# Designing a minibinder for an Arcicella PAS domain S-box-containing protein

Our target is a PAS domain S-box-containing protein from Arcicella, possibly just one domain of it.

Here is the target: MFCLSSNTHCDSFRDFHSATPLLAAYEFMEISRKDALEFELFESFAHDKQWAFDLNKVKRFLQDRKNSIVITCKNQKIEWVNKGFSRMTGYESGEALGQFPRFLQGKETSSEAKIKIRNKLNLQEKYSGKIINYRKNGEKYLCKVDILPVFDKQNSLVNFIAFEHEVEK

And here is the starting binder: SLTPQEEYEDQALALFQRLAALFRDNPGIPLSLSRRRGRIAMEIQAAINKPEFDAAEHEELAKQLQQLVKDVEEEVARSQ

Predicted complex (target, then binder):
């Protein structure tokens, strides 16, 4: 995002962008409205669960539309995914909801990585790593995954949140 | 101009923002109403992400959301 504080530090900037900035701002605002609904739906979900978690961390992560969020219950069934999940995996959210994340795994997914993830989550600990997953069309990709336990305001585990993005091998 | 799905999405955004304000300003609202909001939010997210627009599904979810707003507003009024 270029400088938008339009008063003192943007006066000459605004003069330079008289025609083009209006079109670009409109397109940016439309994207932001759709992102606003997605974040509002996420925020409603998190508030319902009384999350003791920094939701601004999620908001900042979601600024990159390629980024994927996967939220599971404490038994690791998927309860929520963003549009970035669908862009990355090719699966619609309805195909993912209620599934275990292992449905994305396949032949080259490391068994050692799967065991480490299970152990970390059973201990309610963070996991960070790269795992091979498979899109709906069968294409493998390397996924950087950061999974954090989420506790509620009574300090009970309620969810796991996975911050994910595709990386080059 | 807005497509029918975009009209439902704009309505949903406004109603969720209204709910957020009501819950923020009234901490005594029963948790059961907050849980209804979370469930409806999950269903709307799933409906929006389907490859084809299902008007009947979106209309039903919109009705559920509108009813929740009404129920929360009544709860707030009852508590005042």
């Amino acid at each position: 995002m270029f400088c938008l504080s339009s008063n003192t530090h943007c006066d000459s900037f605004r003069d330079f962008h008289s025609a083009t900035p209006l079109l670009a701002a409109y397109e940016f605002m439309e994207i932001s409205r759709k992102d606003a609904l997605e974040f509002e739906l996420f925020e409603s979900f998190a508030h319902d669960k009384q999350w003791a978690f920094d939701l601004n961390k999620v908001k900042r992560f979601l600024q990159d539309r390629k980024n994927s969020i996967v939220i599971t219950c404490k038994n690791q069934k998927i309860e929520w995914v963003n549009k970035g999940f669908s862009r990355m995996t090719g699966y619609e959210s309805g195909e993912a909801l209620g599934q275990f994340p292992r449905f994305l795994q396949g032949k080259e997914t490391s068994s050692e990585a799967k065991i480490k993830i299970r152990n970390k989550l059973n201990l309610q600990e963070k996991y960070s790593g790269k795992i091979i997953n498979y899109r709906k069309n069968g294409e493998k990709y390397l996924c950087k995954v950061d999974i954090l336990p989420v506790f509620d305001k009574q300090n009970s585990l309620v969810n796991f949140i996975a911050f994910e993005h595709e990386v080059e091998k | 101009s807005l497509t029918p799905q975009e009209e439902y999405e704009d309505q949903a955004l406004a109603l969720f923002q209204r709910l957020a304000a009501l819950f923020r300003d009234n901490p005594g609202i029963p948790l059961s109403l907050s849980r209804r909001r979370g469930r409806i939010a999950m269903e709307i997210q799933a409906a929006i992400n389907k490859p084809e627009f299902d008007a009947a599904e979106h209309e039903e979810l919109a009705k559920q959301l509108q009813q929740l707003v009404k129920d929360v507003e009544e709860e707030v009024a009852r508590s005042q």

Every structure and every change in binding that follows comes from computation, and none has been measured.

## 1. N49G

Basically, N49G pushes predicted binding nowhere. Asn49, on the binder's second helix, rests against the target's Lys83. Glycine gives up that side chain and makes a backbone-to-backbone hydrogen bond with target Gly94, while contacts elsewhere come and go. The gains and losses may simply cancel, and the starting design remains the parent.

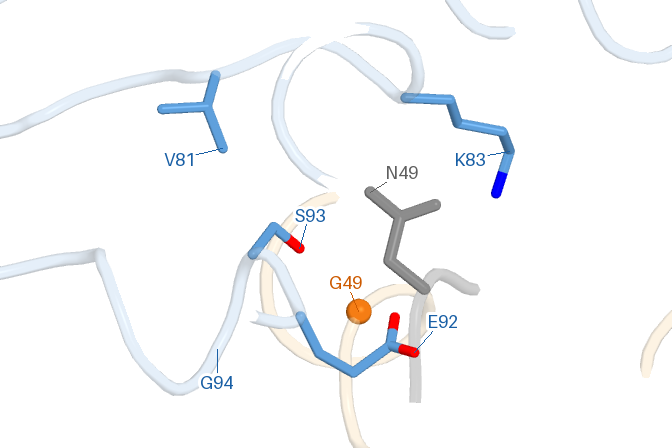
N49G near target Lys83 and Gly94, with the old side chain gray, the new one orange and target residues blue. Each close-up shows one of several predicted models, with close polar atoms joined by dashes; the description keeps to bonds found in a majority of the models.

## 2. Q17A

The Q17A substitution reduces predicted affinity for the target. Gln17, on the binder's first helix, lies against target Glu40, which alanine hardly reaches. Binder Asn49 picks up a hydrogen bond to target Ser93, but that apparently cannot make up for the lost contact. We keep glutamine.

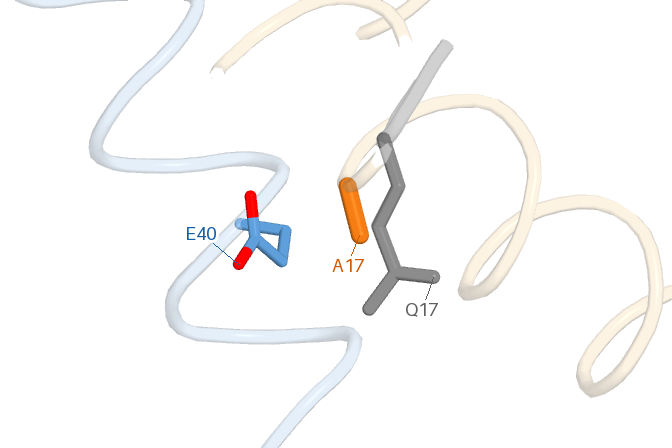
Q17A beside target Glu40.

## 3. L13P

Next is L13P, and the computed verdict is a large loss. Leu13, in the first helix, nestles against Ala36, Leu37 and Glu40 of the target. With proline, the model cannot place the binder reliably, so we have no new contacts to read. Proline shortens the greasy side chain and lacks the backbone NH that a helix needs, and either could be responsible. Leucine stays.

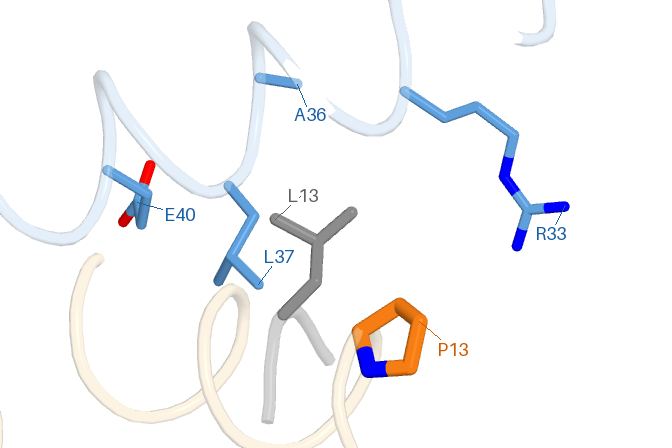
L13P laid onto the parent's pose, with target Arg33, Ala36, Leu37 and Glu40.

## 4. K50Q

If K50Q is introduced, we expect essentially no change in binding. Lys50 sits in a binder loop and only grazes target Glu92, and glutamine makes no lasting contact. Opposite charges can look attractive, but this pair seems too loosely engaged to matter. The parent is unchanged.

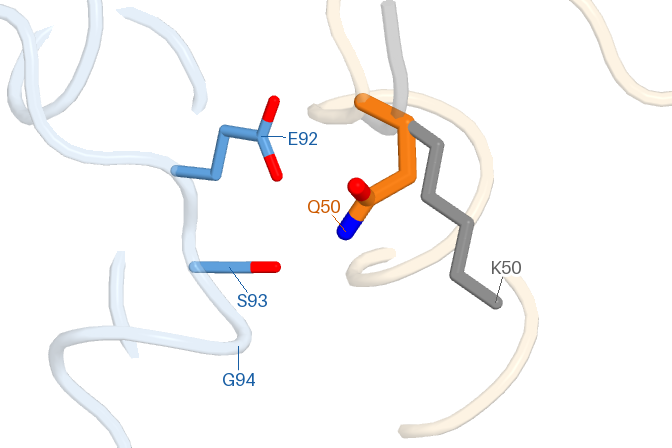
K50Q near target Glu92, Ser93 and Gly94.

## 5. A46L

Basically, A46L pushes predicted binding upward. Ala46, on the second helix, only just reaches target Ser93 and Leu97, whereas leucine settles against both. The likely benefit is a larger nonpolar side chain filling the gap beside another leucine. Nearby, binder Met42 gains contact with target Trp80 and Asn49 hydrogen-bonds to Ser93, though binder Ile48 lets go of target Leu37. This variant becomes the parent.

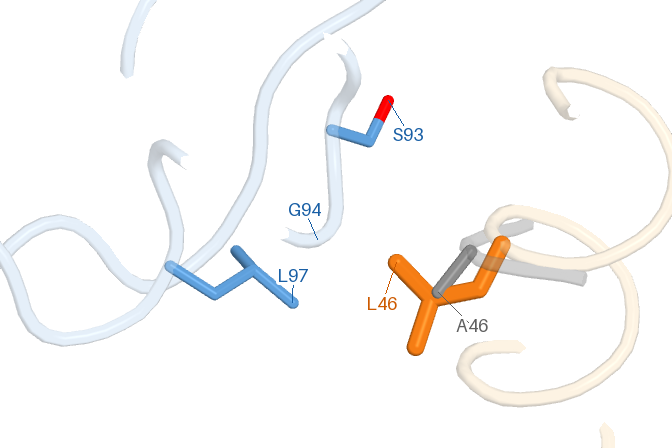
A46L with target Ser93, Gly94 and Leu97.

## 6. A41D

The A41D substitution sharply reduces predicted affinity. Ala41, on the second helix, sits directly against target Leu41, and with aspartate there is no trustworthy model of the complex. We can infer why: a carboxylate pressed against a leucine would shed water without finding a polar partner. We keep alanine.

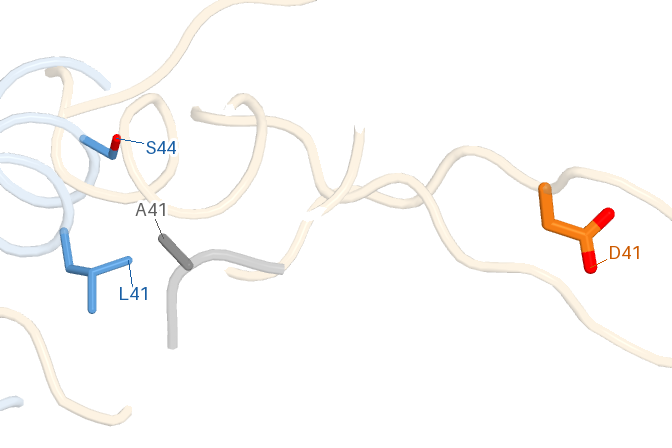
A41D laid onto the parent's pose, with target Leu41 and Ser44.

## 7. R37N

Now R37N, where the computed verdict is a large loss. Arg37, also on the second helix, lies along target Ser44 and His47 and hydrogen-bonds to the histidine. The asparagine variant finds no dependable docking position. Asparagine can form hydrogen bonds too, but it is much shorter and uncharged, so reach, charge or both probably matter. Arginine stays.

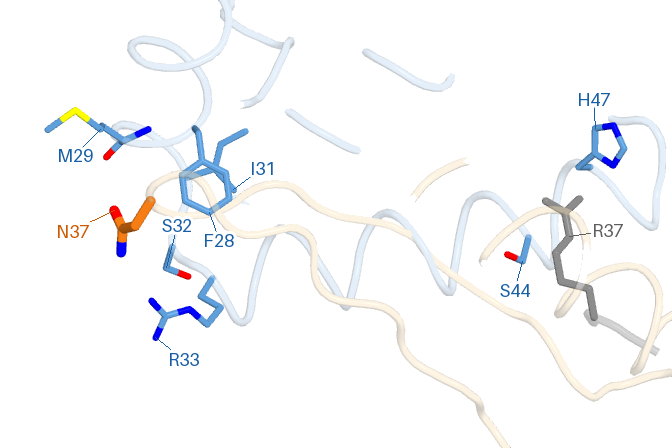
R37N laid onto the parent's pose, with target residues including Ser44 and His47.

## 8. Q45Y

If Q45Y is introduced, we expect a large improvement in binding. Gln45, on the second helix, touches target Leu41 and Trp80 and hydrogen-bonds to the backbone of Val81. Tyrosine keeps a hydrogen bond to that backbone and lies against Trp80, Val81 and Ser93. Its ring plausibly covers this strand surface better while still offering a polar tip.

Farther away, binder Glu9 gains a salt bridge with target Lys34. The binder's Leu46, Asn49 and Pro51 lose their contacts with Ser93, Lys83 and Glu92, respectively, yet the variant comes out well ahead. It is our new parent.

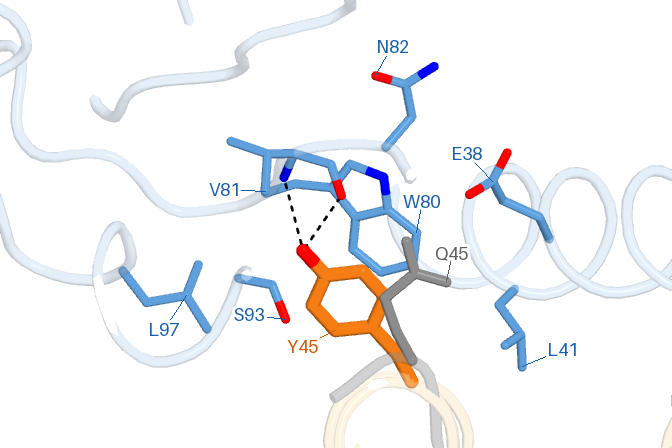
Q45Y among target residues including Leu41, Trp80, Val81 and Ser93.

## 9. Q17F

Basically, Q17F pushes predicted binding downward. Phenylalanine lies against target Glu40 just as glutamine does, and binder Leu13 gains contact with that glutamate too, so lost contact is not the explanation. Since alanine also fares worse here, a reasonable inference is that the acidic neighbor suits a side chain that is both long and polar. We keep Gln17.

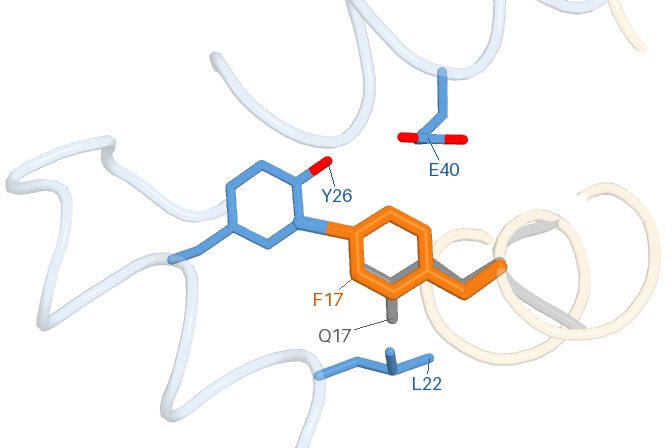
Q17F with the parent laid onto the variant's pose, showing target Leu22, Tyr26 and Glu40.

## 10. F23Y

The F23Y substitution is neutral with respect to predicted affinity. At this first-helix position, neither ring holds a consistent contact with the target in this comparison. The added hydroxyl seems to find nothing useful to do, and the parent keeps phenylalanine.

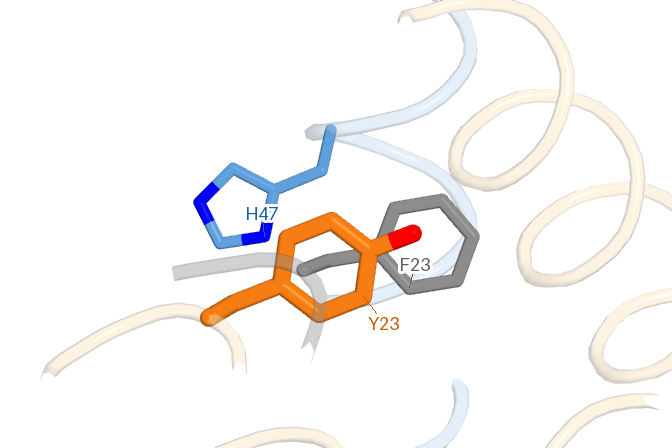
F23Y near target His47.

## 11. L2N

For L2N, the computed verdict is neutral. Leu2, in the loop at the binder's N-terminus, just brushes target Arg33, and asparagine has no stable contact. Elsewhere, binder Leu31 meets target Gln50, with no evident benefit. Leucine appears to contribute little here, and the parent stands.

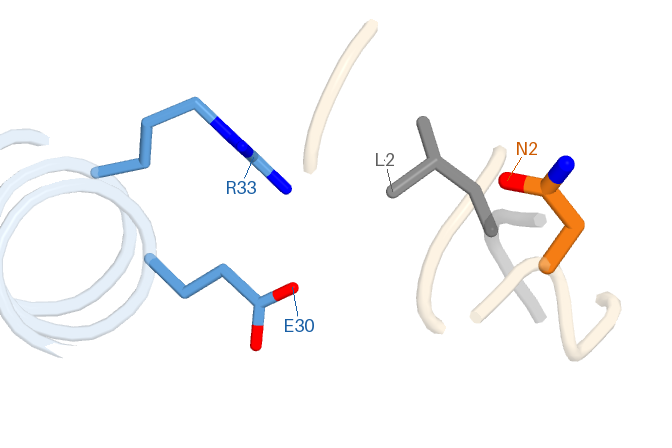
L2N near target Glu30 and Arg33.

## 12. L2M

If L2M is introduced, we expect an improvement in binding. Methionine, like leucine, only skims target Arg33. The one new interaction is far away, a hydrogen bond from binder Arg37 to target Ser44. The local contacts don't explain why methionine helps when asparagine makes no difference. We carry Met2 forward in the new parent.

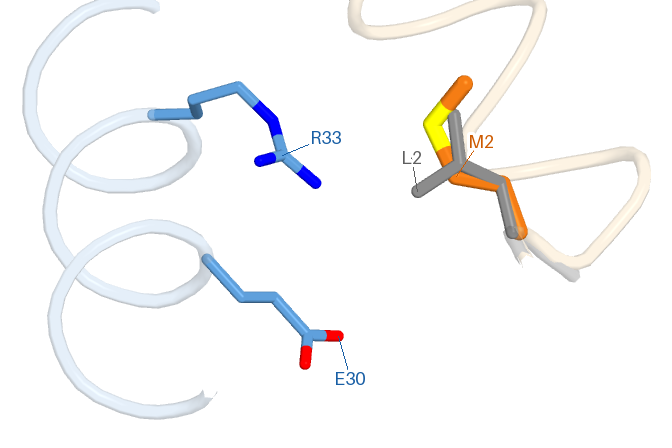
L2M near target Glu30 and Arg33.

## 13. Q5E

Basically, Q5E pushes predicted binding downward. Neither residue at this first-helix position stays in touch with the target. Elsewhere, binder Met42 gains contact with target Trp80, but two hydrogen bonds disappear: binder Ser34 to target His47, and binder Arg37 to target Ser44. Extra negative charge near an already acidic stretch of the binder might be unhelpful, though the contacts establish no cause. Glutamine stays.

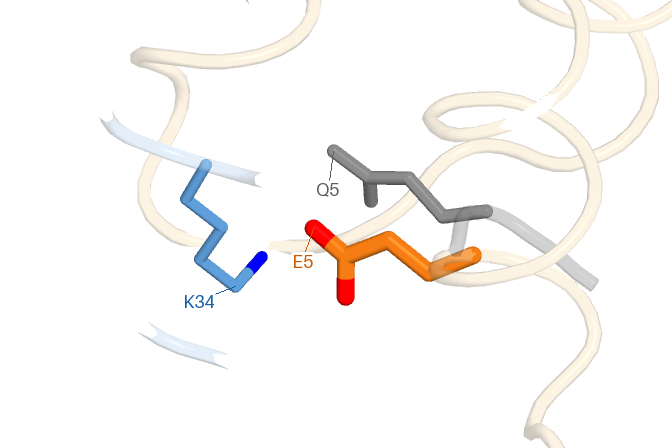
Q5E near target Lys34.

## 14. E57K

The E57K substitution leaves predicted affinity about where it is. Position 57 is on the binder's third helix, away from the target with either charge. Notice that the same hydrogen bonds from Ser34 and Arg37 disappear again, along with binder Phe23's contact with target His47, this time without a penalty. So we should be wary of blaming those bonds alone for the Q5E result. The parent is unchanged.

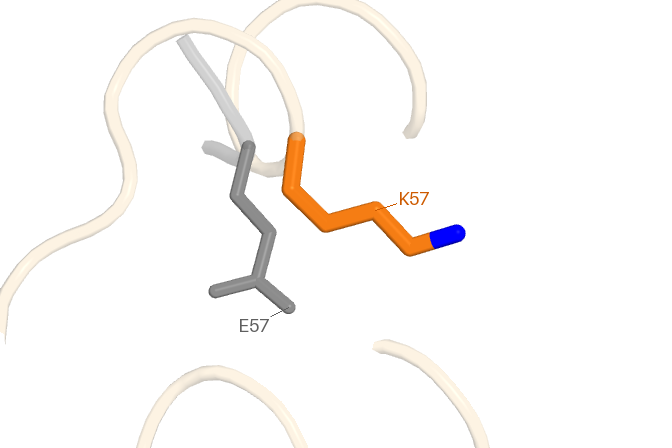
E57K, with no target residue close enough to draw.

## 15. F16V

Now F16V, and the computed verdict is a large loss. Phe16, on the first helix, covers target Glu40 and Leu41, while valine reaches only Glu40. New contacts from binder Ala12, Met42 and Tyr45 do not rescue the variant. Leaving Leu41 less covered is the likely cost, and valine is also a poorer helix former. We keep phenylalanine.

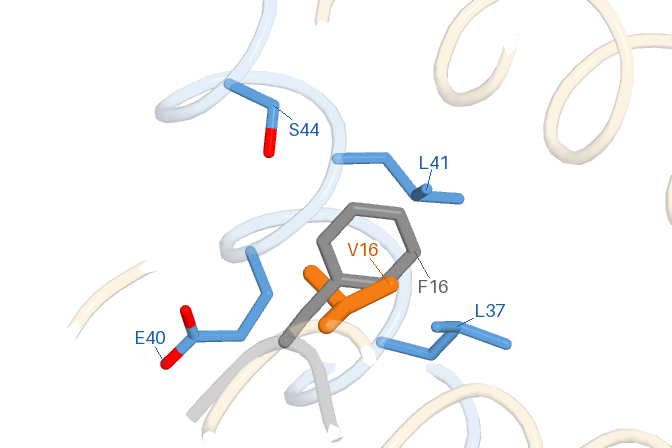
F16V with target Leu37, Glu40, Leu41 and Ser44.

## 16. A20R

If A20R is introduced, we expect no real change in binding. Ala20, on the first helix, scarcely meets target Glu40 and Glu43. Arginine lies against both and forms a salt bridge with Glu40, and binder Arg37 gains one with Glu43. However, target His47 loses its hydrogen bond with binder Ser34 and its packing with Arg37. Those losses may offset the gains, and salt bridges exposed to water often yield little anyway. Alanine stays.

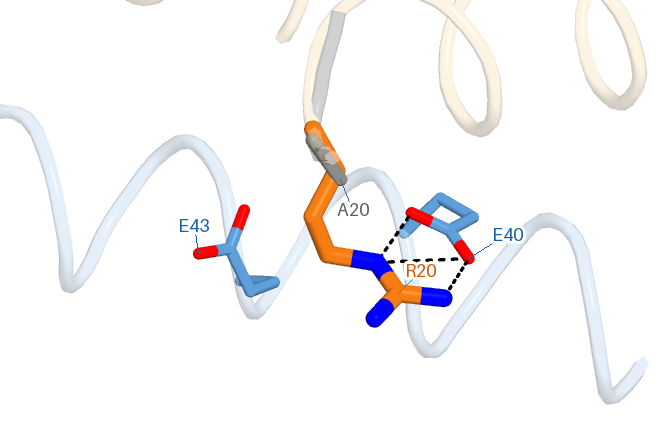
A20R beside target Glu40 and Glu43.

## 17. E7Q

Basically, E7Q pushes predicted binding nowhere. This first-helix position makes no sustained target contact, with or without its charge. The salt bridge between binder Arg37 and target Glu43 appears again, and again the design is no better overall. We keep the parent.

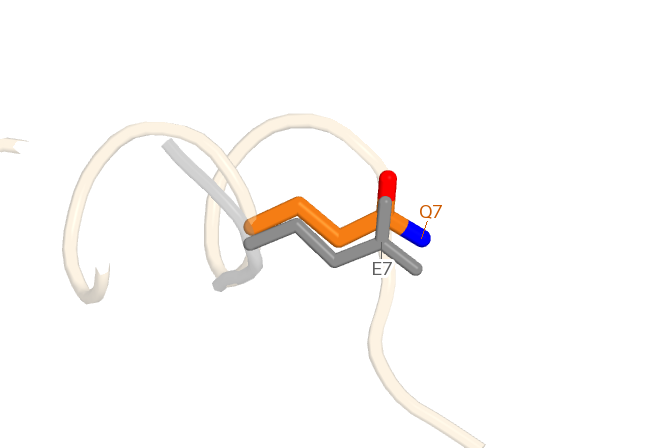
E7Q, with no target residue near enough to show.

## What this target asks of a binder

The best design is the variant from step 12, carrying L2M/Q45Y/A46L. Its predicted binding is far better than that of the starting design, and its interface is modelled with confidence.

Here is its sequence: SMTPQEEYEDQALALFQRLAALFRDNPGIPLSLSRRRGRIAMEIYLAINKPEFDAAEHEELAKQLQQLVKDVEEEVARSQ

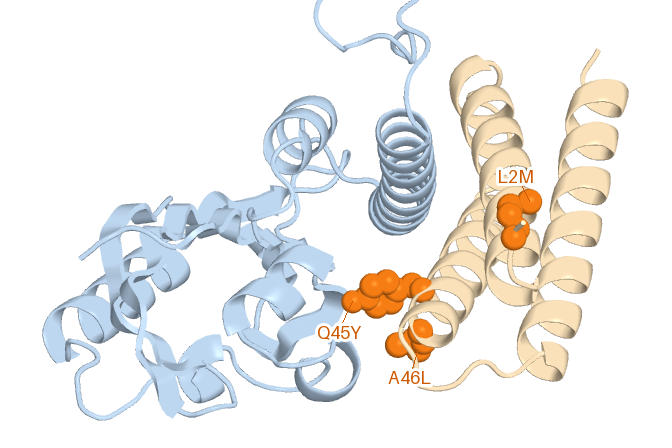
The final complex, with the target pale blue, the binder pale orange and the side chains that differ from the start as orange spheres.

The predictions favor a nonpolar center over target Leu37 and Leu41. On the binder, that means leucine at 13, a large ring at 16 and a small, uncharged residue at 41, supported by Ile44 and by Met42 against target Phe45, two positions we have not varied. The largest gain comes from tyrosine at 45, which lies against target Trp80 and hydrogen-bonds to the Val81 backbone. Next door, leucine at 46 is favored over alanine, though its Ser93 contact is lost once tyrosine arrives.

Around that center, the predictions favor long polar side chains on the binder: Gln17 against target Glu40, and Arg37 along target Ser44 and His47. Binder Glu9 and Asp10 form salt bridges with target Lys34 and Arg33, although neither has been mutated. Methionine at 2 and glutamine at 5 are preferred for reasons the contacts leave open.

Finally, the predictions argue against proline at binder position 13, an acid at 41 facing target Leu41, shrinking Phe16 or Arg37, and replacing Gln17 with a nonpolar residue. Adding salt bridges at the rim brings no computed gain here, so the predictions favor covering the target's nonpolar surface while keeping its polar groups partnered.